# Mutations in a minibinder against a cyanobacterial DUF2470 protein

The binder covers a mostly helical surface of a DUF2470 domain-containing protein from Cyanophyceae, where hydrophobic side chains lie among histidines and charged residues. All structures and outcomes here come from prediction, and none from experiment.

Target sequence: MSEPITTTISDRICKHMNEDHSEAIVLYAKVFGNTPEAETAQMINIDPEGMNLSVQIKGETIPIRVTFDHPLKDAEDAHHTLIDMVKQARKS

Starting binder: EEEIELIEELAWKLIWYIAEGKSPKEIKKLLKKLIKALRRSGNKEAKKLVKRVIRWFLLSNDGGEGEEALEEIVELIEEILIEEEEEQ

Mutations are always in the binder. Each variant is built on, and compared with, the best design so far.

## W16M, W56R and N61S

In helix 1, W16 packs against target H16, M17, H21, L82, I83 and V86 and hydrogen-bonds to H79. W56 in helix 3 meets target H80, while loop residue N61 has no stable partner. The variant is superior by the score and is carried forward.

M16 retains target M17, H21, I83 and V86, R56 keeps H80 and adds a salt bridge to E76, and S61 grazes K87. The binder shifts, perhaps because flexible methionine lets helix 1 settle differently.

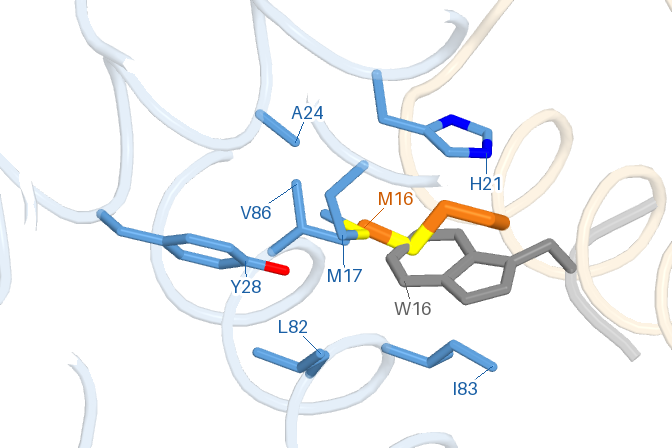
W16M, with the old side chain gray, the new one orange, and target residues including M17, H21 and I83 blue. Each close-up shows one of several predicted models, with close polar atoms joined by dashes; the text counts only contacts that most of the models share.

## K13G, R52N and E75K

K13 in helix 1 and R52 in helix 3 form salt bridges with target D20 and E76, respectively; E75 in helix 4 lies outside the interface. The calculation favors the variant, and all three mutations stay.

Both bridges disappear, but binder E9 gains contacts with target R12 and H79. Removing the lysine side chain may let helix 1 approach more closely.

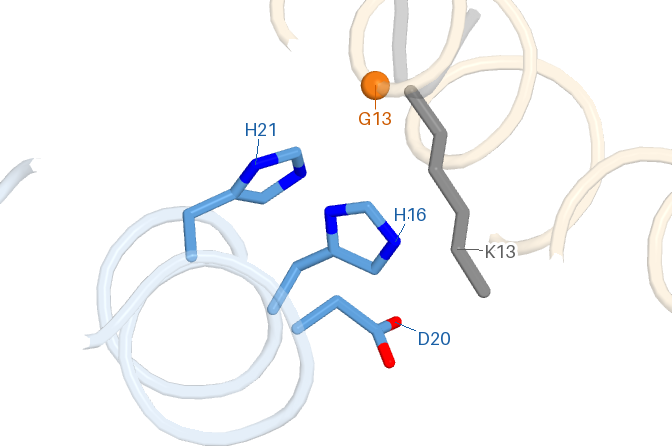
K13G beside target H16, D20 and H21.

## E1S, E5R and W12F

Terminal E1 has no steady contact. In helix 1, E5 pairs with target R12, while W12 contacts E76, H80 and I83 and hydrogen-bonds to H79. The score is essentially unchanged, so none is kept.

F12 reaches target H16, M17, H79, L82 and I83, whereas R5 places positive charge beside R12. Better packing and repulsion may cancel.

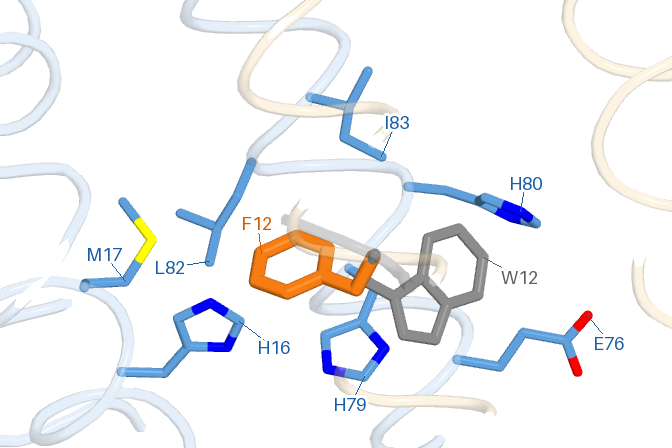
W12F among target M17, H79, L82 and I83.

## G13A and S61R

G13 lightly contacts target H16 and H21, and S61 grazes K87. This pair is strongly disfavored by the calculation.

The replacements make similarly faint contacts, but binder E5 and E9 stop packing against target R12, and Y17 loses its hydrogen bond to the target D20 backbone. Either added side chain could be displacing helix 1.

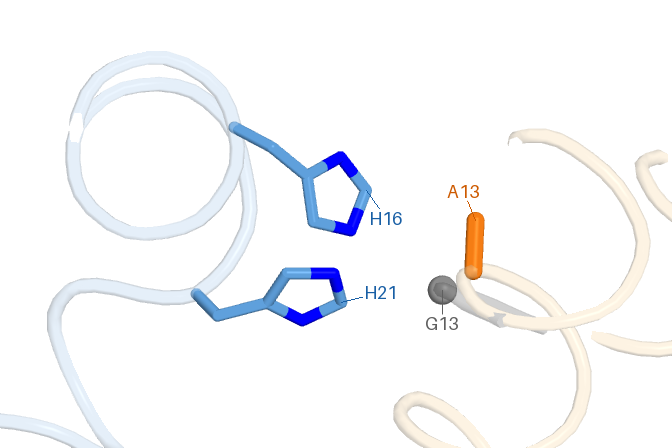
G13A beside target H16 and H21.

## W12F, L31N and V53L

W12 rests against target E76, H79, H80 and I83; neither L31 in helix 2 nor V53 in helix 3 steadily reaches the target. Superior by the score, this becomes the best design so far.

F12 again contacts target H16, M17, H79, L82 and I83, while L53 meets H80 and I83. Phenylalanine plausibly fits the hydrophobic patch, with leucine covering surface that tryptophan vacates.

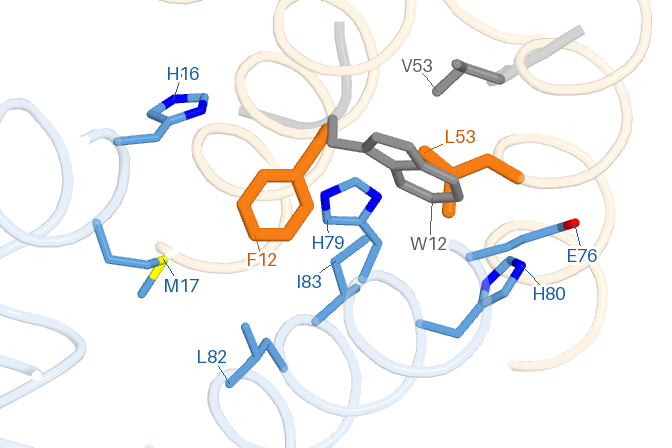
W12F and V53L with target M17, H79, H80 and I83.

## E5R, E45N and N52I

E5 pairs with target R12, E45 in helix 3 lies against M1, and N52 brushes E76. The variant is inferior by the score.

R5 bridges to target E3 but sits near R12, N45 loses M1, and I52 scarcely reaches E76. The lost contact or an exposed hydrophobic isoleucine may be responsible.

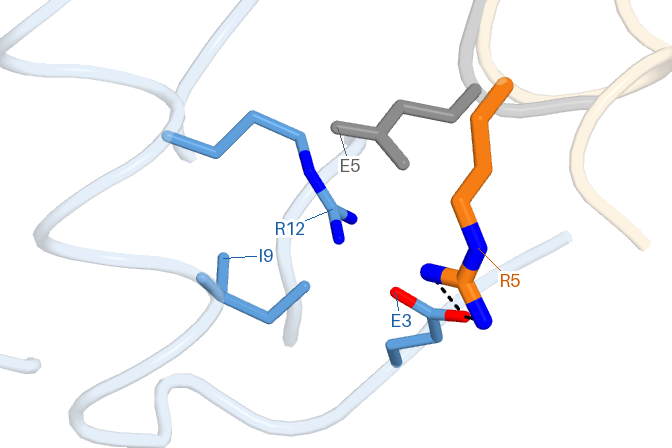
E5R near target E3, I9 and R12.

## E5W, E45I and F57T

E5 and E45 contact target R12 and M1, respectively, and F57 in helix 3 covers I83 and K87. The calculation finds little difference, and the best design so far stands.

W5 spreads across target I9, R12, I13 and H79, while I45 and T57 make only marginal contacts. Packing gained on one helix may offset packing lost on the other.

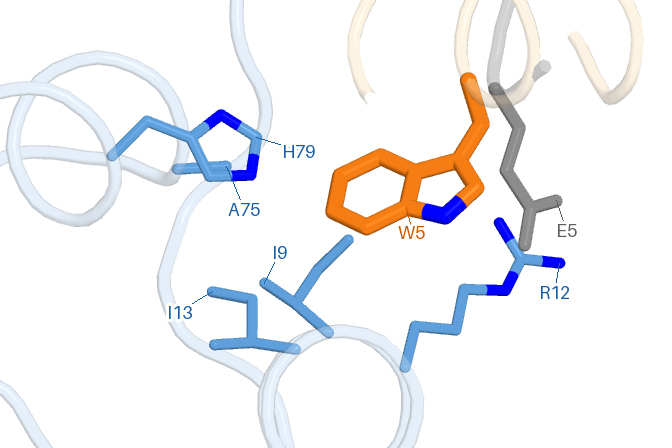
E5W with target I9, R12, I13 and H79.

## F12N and L53T

F12 occupies the patch around target M17, L82 and I83, and L53 contacts H80 and I83. By the score, the variant is far inferior.

N12 retains only target H79, and T53 has no stable partner. These smaller, polar side chains probably leave the hydrophobic surface poorly covered.

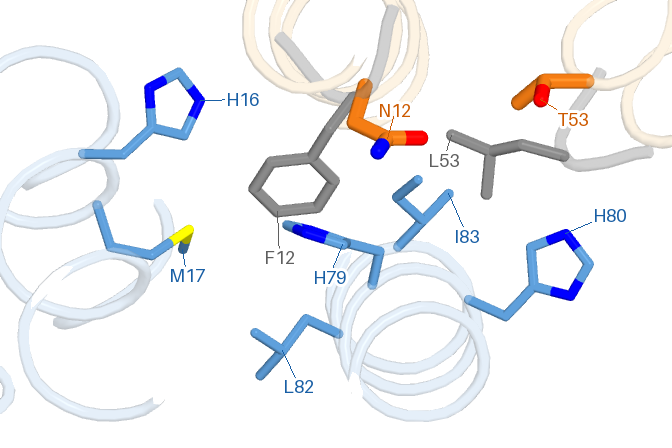
F12N and L53T with target M17, H79, H80 and I83.

## Y17F, K22L and N52H

Y17 in helix 1 leans on target H21, loop residue K22 pairs with E23, and N52 brushes E76. The calculation disfavors the combination.

F17 keeps target H21 and H52 hydrogen-bonds to E76, but L22 cannot form the salt bridge, and binder F12 loses target H16. These losses may outweigh the new bond.

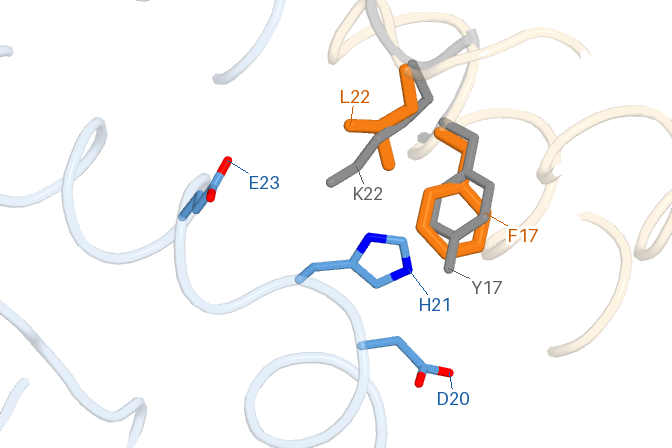
Y17F and K22L near target D20, H21 and E23.

## F12Y, M16Q and S61R

F12 and M16 together cover target M17, L82, I83 and V86, while S61 grazes K87. The result is markedly inferior by the score.

Y12 contacts only target H79, Q16 hydrogen-bonds to Y28 but loses M17 and V86, and R61 has no partner. Polar groups seem unsuited to this patch, although S61R also appeared in an earlier large decline.

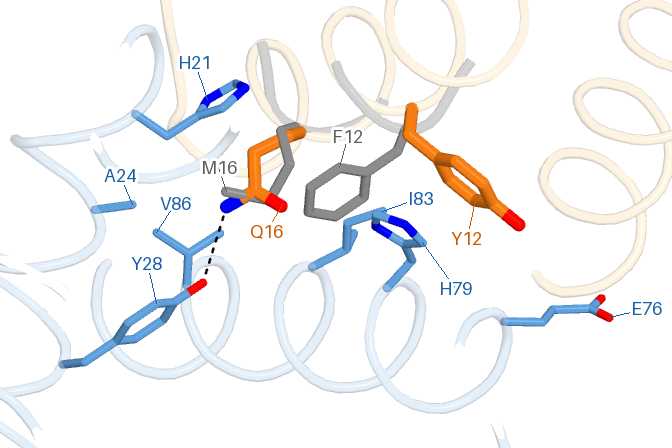
M16Q and F12Y with target H21, Y28, H79 and I83.

## E8Q, M16K and Y17F

E8 in helix 1 hydrogen-bonds to target H79, M16 sits among M17, H21, I83 and V86, and Y17 meets H21. The calculation heavily disfavors this variant.

The binder cannot be placed reliably, so its contacts are unknown. The cost of burying lysine's charge is a plausible cause.

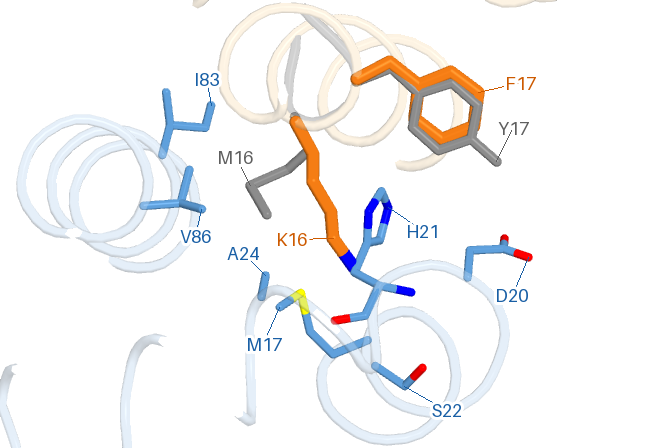
M16K and Y17F laid onto the earlier design's pose, near target M17, H21, I83 and V86.

## G13N and Y17G

G13 skims target H16 and H21, and Y17 packs against H21. The pair proves inferior by the score.

N13 hydrogen-bonds to both histidines, but G17 loses contact and binder K22 releases target E23. Glycine at position 17 removes aromatic packing and may also loosen the helix.

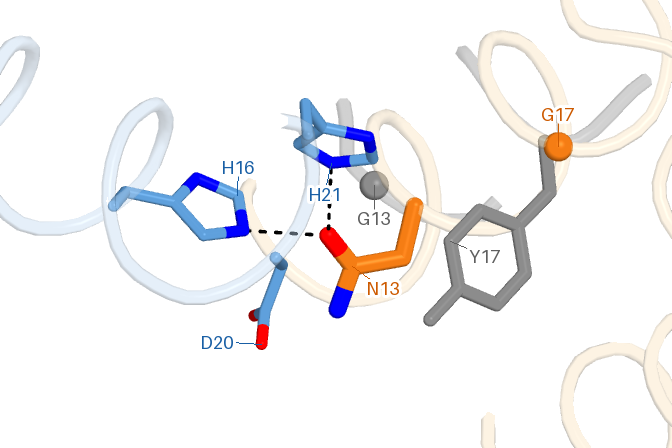
G13N and Y17G beside target H16, D20 and H21.

## E5R, E8G and S60V

E5 pairs with target R12, E8 hydrogen-bonds to H79, and S60 in helix 3 hydrogen-bonds to K87. The score stays about level, and the mutations are not retained.

R5 lies against target R12, G8 loses H79, and V60 only brushes D84. The lost hydrogen bonds may be worth little because water can replace them.

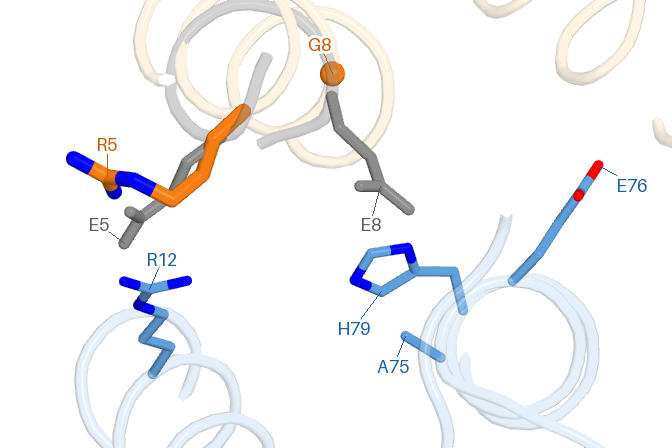
E5R and E8G near target R12 and H79.

## E5K and F57M

E5 bridges to target R12, and F57 covers I83 and K87. This variant is disfavored by the calculation.

K5 pairs with target E3, and binder E2 and R56 also gain salt bridges, but M57 retains only target I83. Reduced packing may matter here, with no tryptophan at position 5 to compensate.

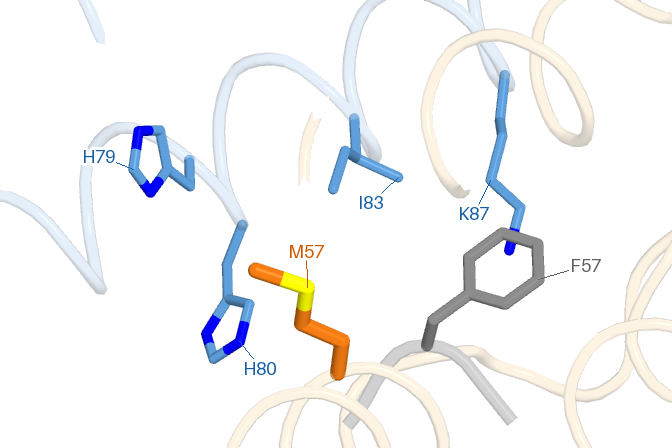
F57M with target H79, H80, I83 and K87.

## K22N and N52H

K22 pairs with target E23, while N52 hardly reaches E76. The score marks the variant as inferior.

H52 again hydrogen-bonds to target E76, and N22 loses the bridge. As before, losing the positive charge may be costly, but its effect cannot be separated from that of the histidine.

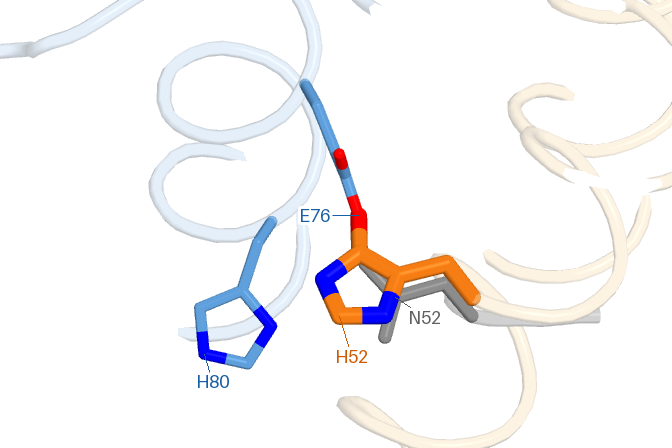
N52H beside target E76 and H80.

## E1S and E5R

E1 lacks a stable partner, and E5 pairs with target R12. The calculation favors this pair, which is carried forward.

S1 grazes target E3, R5 bridges to it, and binder E2 takes over the pairing with target R12. Removing E1 may ease the approach to the acidic E3. Earlier E5R combinations brought no gain, so the benefit appears to depend on context.

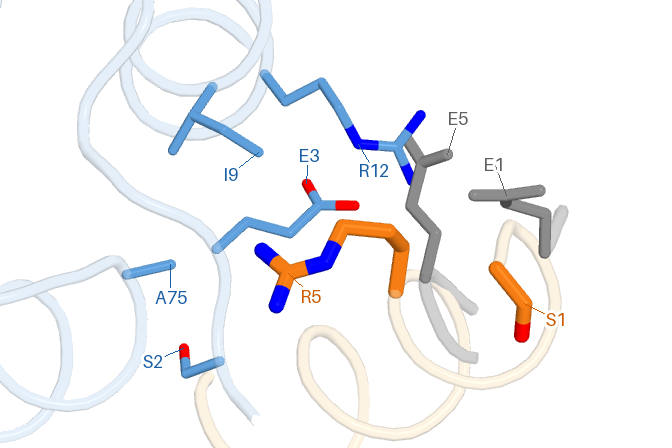
E5R and E1S near target S2, E3 and R12.

## K22R and A69M

K22 bridges to target E23, and A69 in helix 4 is outside the interface. The variant is superior by the score, and both mutations are kept.

R22 instead hydrogen-bonds to the target D20 backbone, while M69 makes no steady contact. Arginine may anchor the loop while preserving its charge, though methionine could act within the binder.

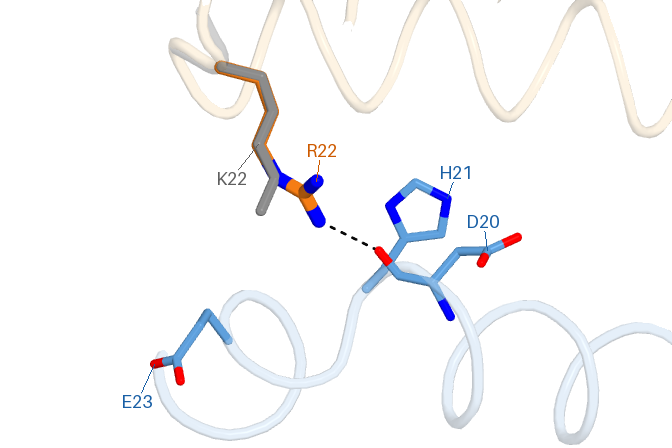
K22R beside target D20, H21 and E23.

## L6E, E9G and D62G

In helix 1, L6 grazes target R12 and E9 forms a salt bridge with it; loop residue D62 pairs with target K91. The variant is comparable by the score and is not adopted.

Both bridges vanish and E6 has no partner, but binder E20 and S61 gain contacts with target V86 and K87, respectively, possibly compensating.

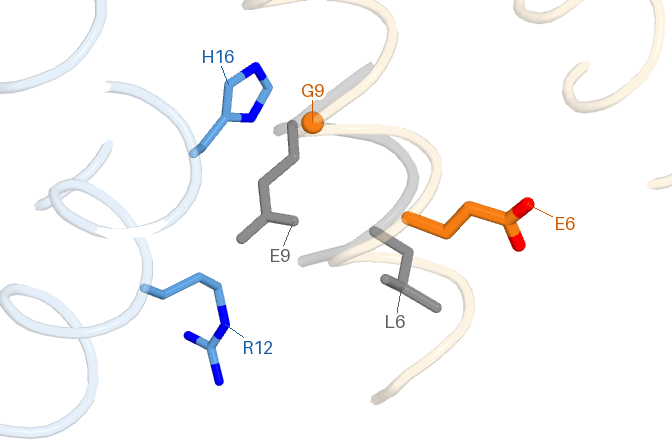
E9G and L6E near target R12 and H16.

## What the target wants from a binder

The best design overall is the variant that adds K22R and A69M. It is far superior to the start by the score, and its interface is confidently predicted.

Final binder: SEEIRLIEELAFGLIMYIAEGRSPKEIKKLNKKLIKALRRSGNKEAKKLVKNLIRRFLLSSDGGEGEEMLEEIVKLIEEILIEEEEEQ

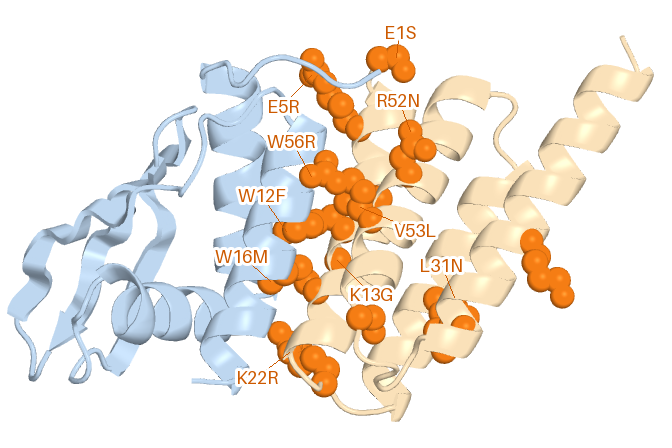
The final complex, with the target pale blue, the binder pale orange, and side chains that differ from the start as orange spheres.

The predictions favor a hydrophobic center, with binder F12 and M16 covering target M17, L82, I83 and V86, supported by L53 and F57 around I83. Nearby, they favor glycine at binder position 13 and aromatic Y17 against target H21. At the rim, the favored design sets E2 against target R12, R5 against E3, R22 against the D20 backbone and R56 against H80.

Combinations that put polar or charged residues at positions 12 and 16, add a side chain at 13, remove the positive charge at 22, or introduce R61, I52 or H52 are disfavored, although no mutation is tested alone. Several peripheral polar contacts appear dispensable, and extra hydrogen bonds do not seem to restore predicted binding once central packing is lost.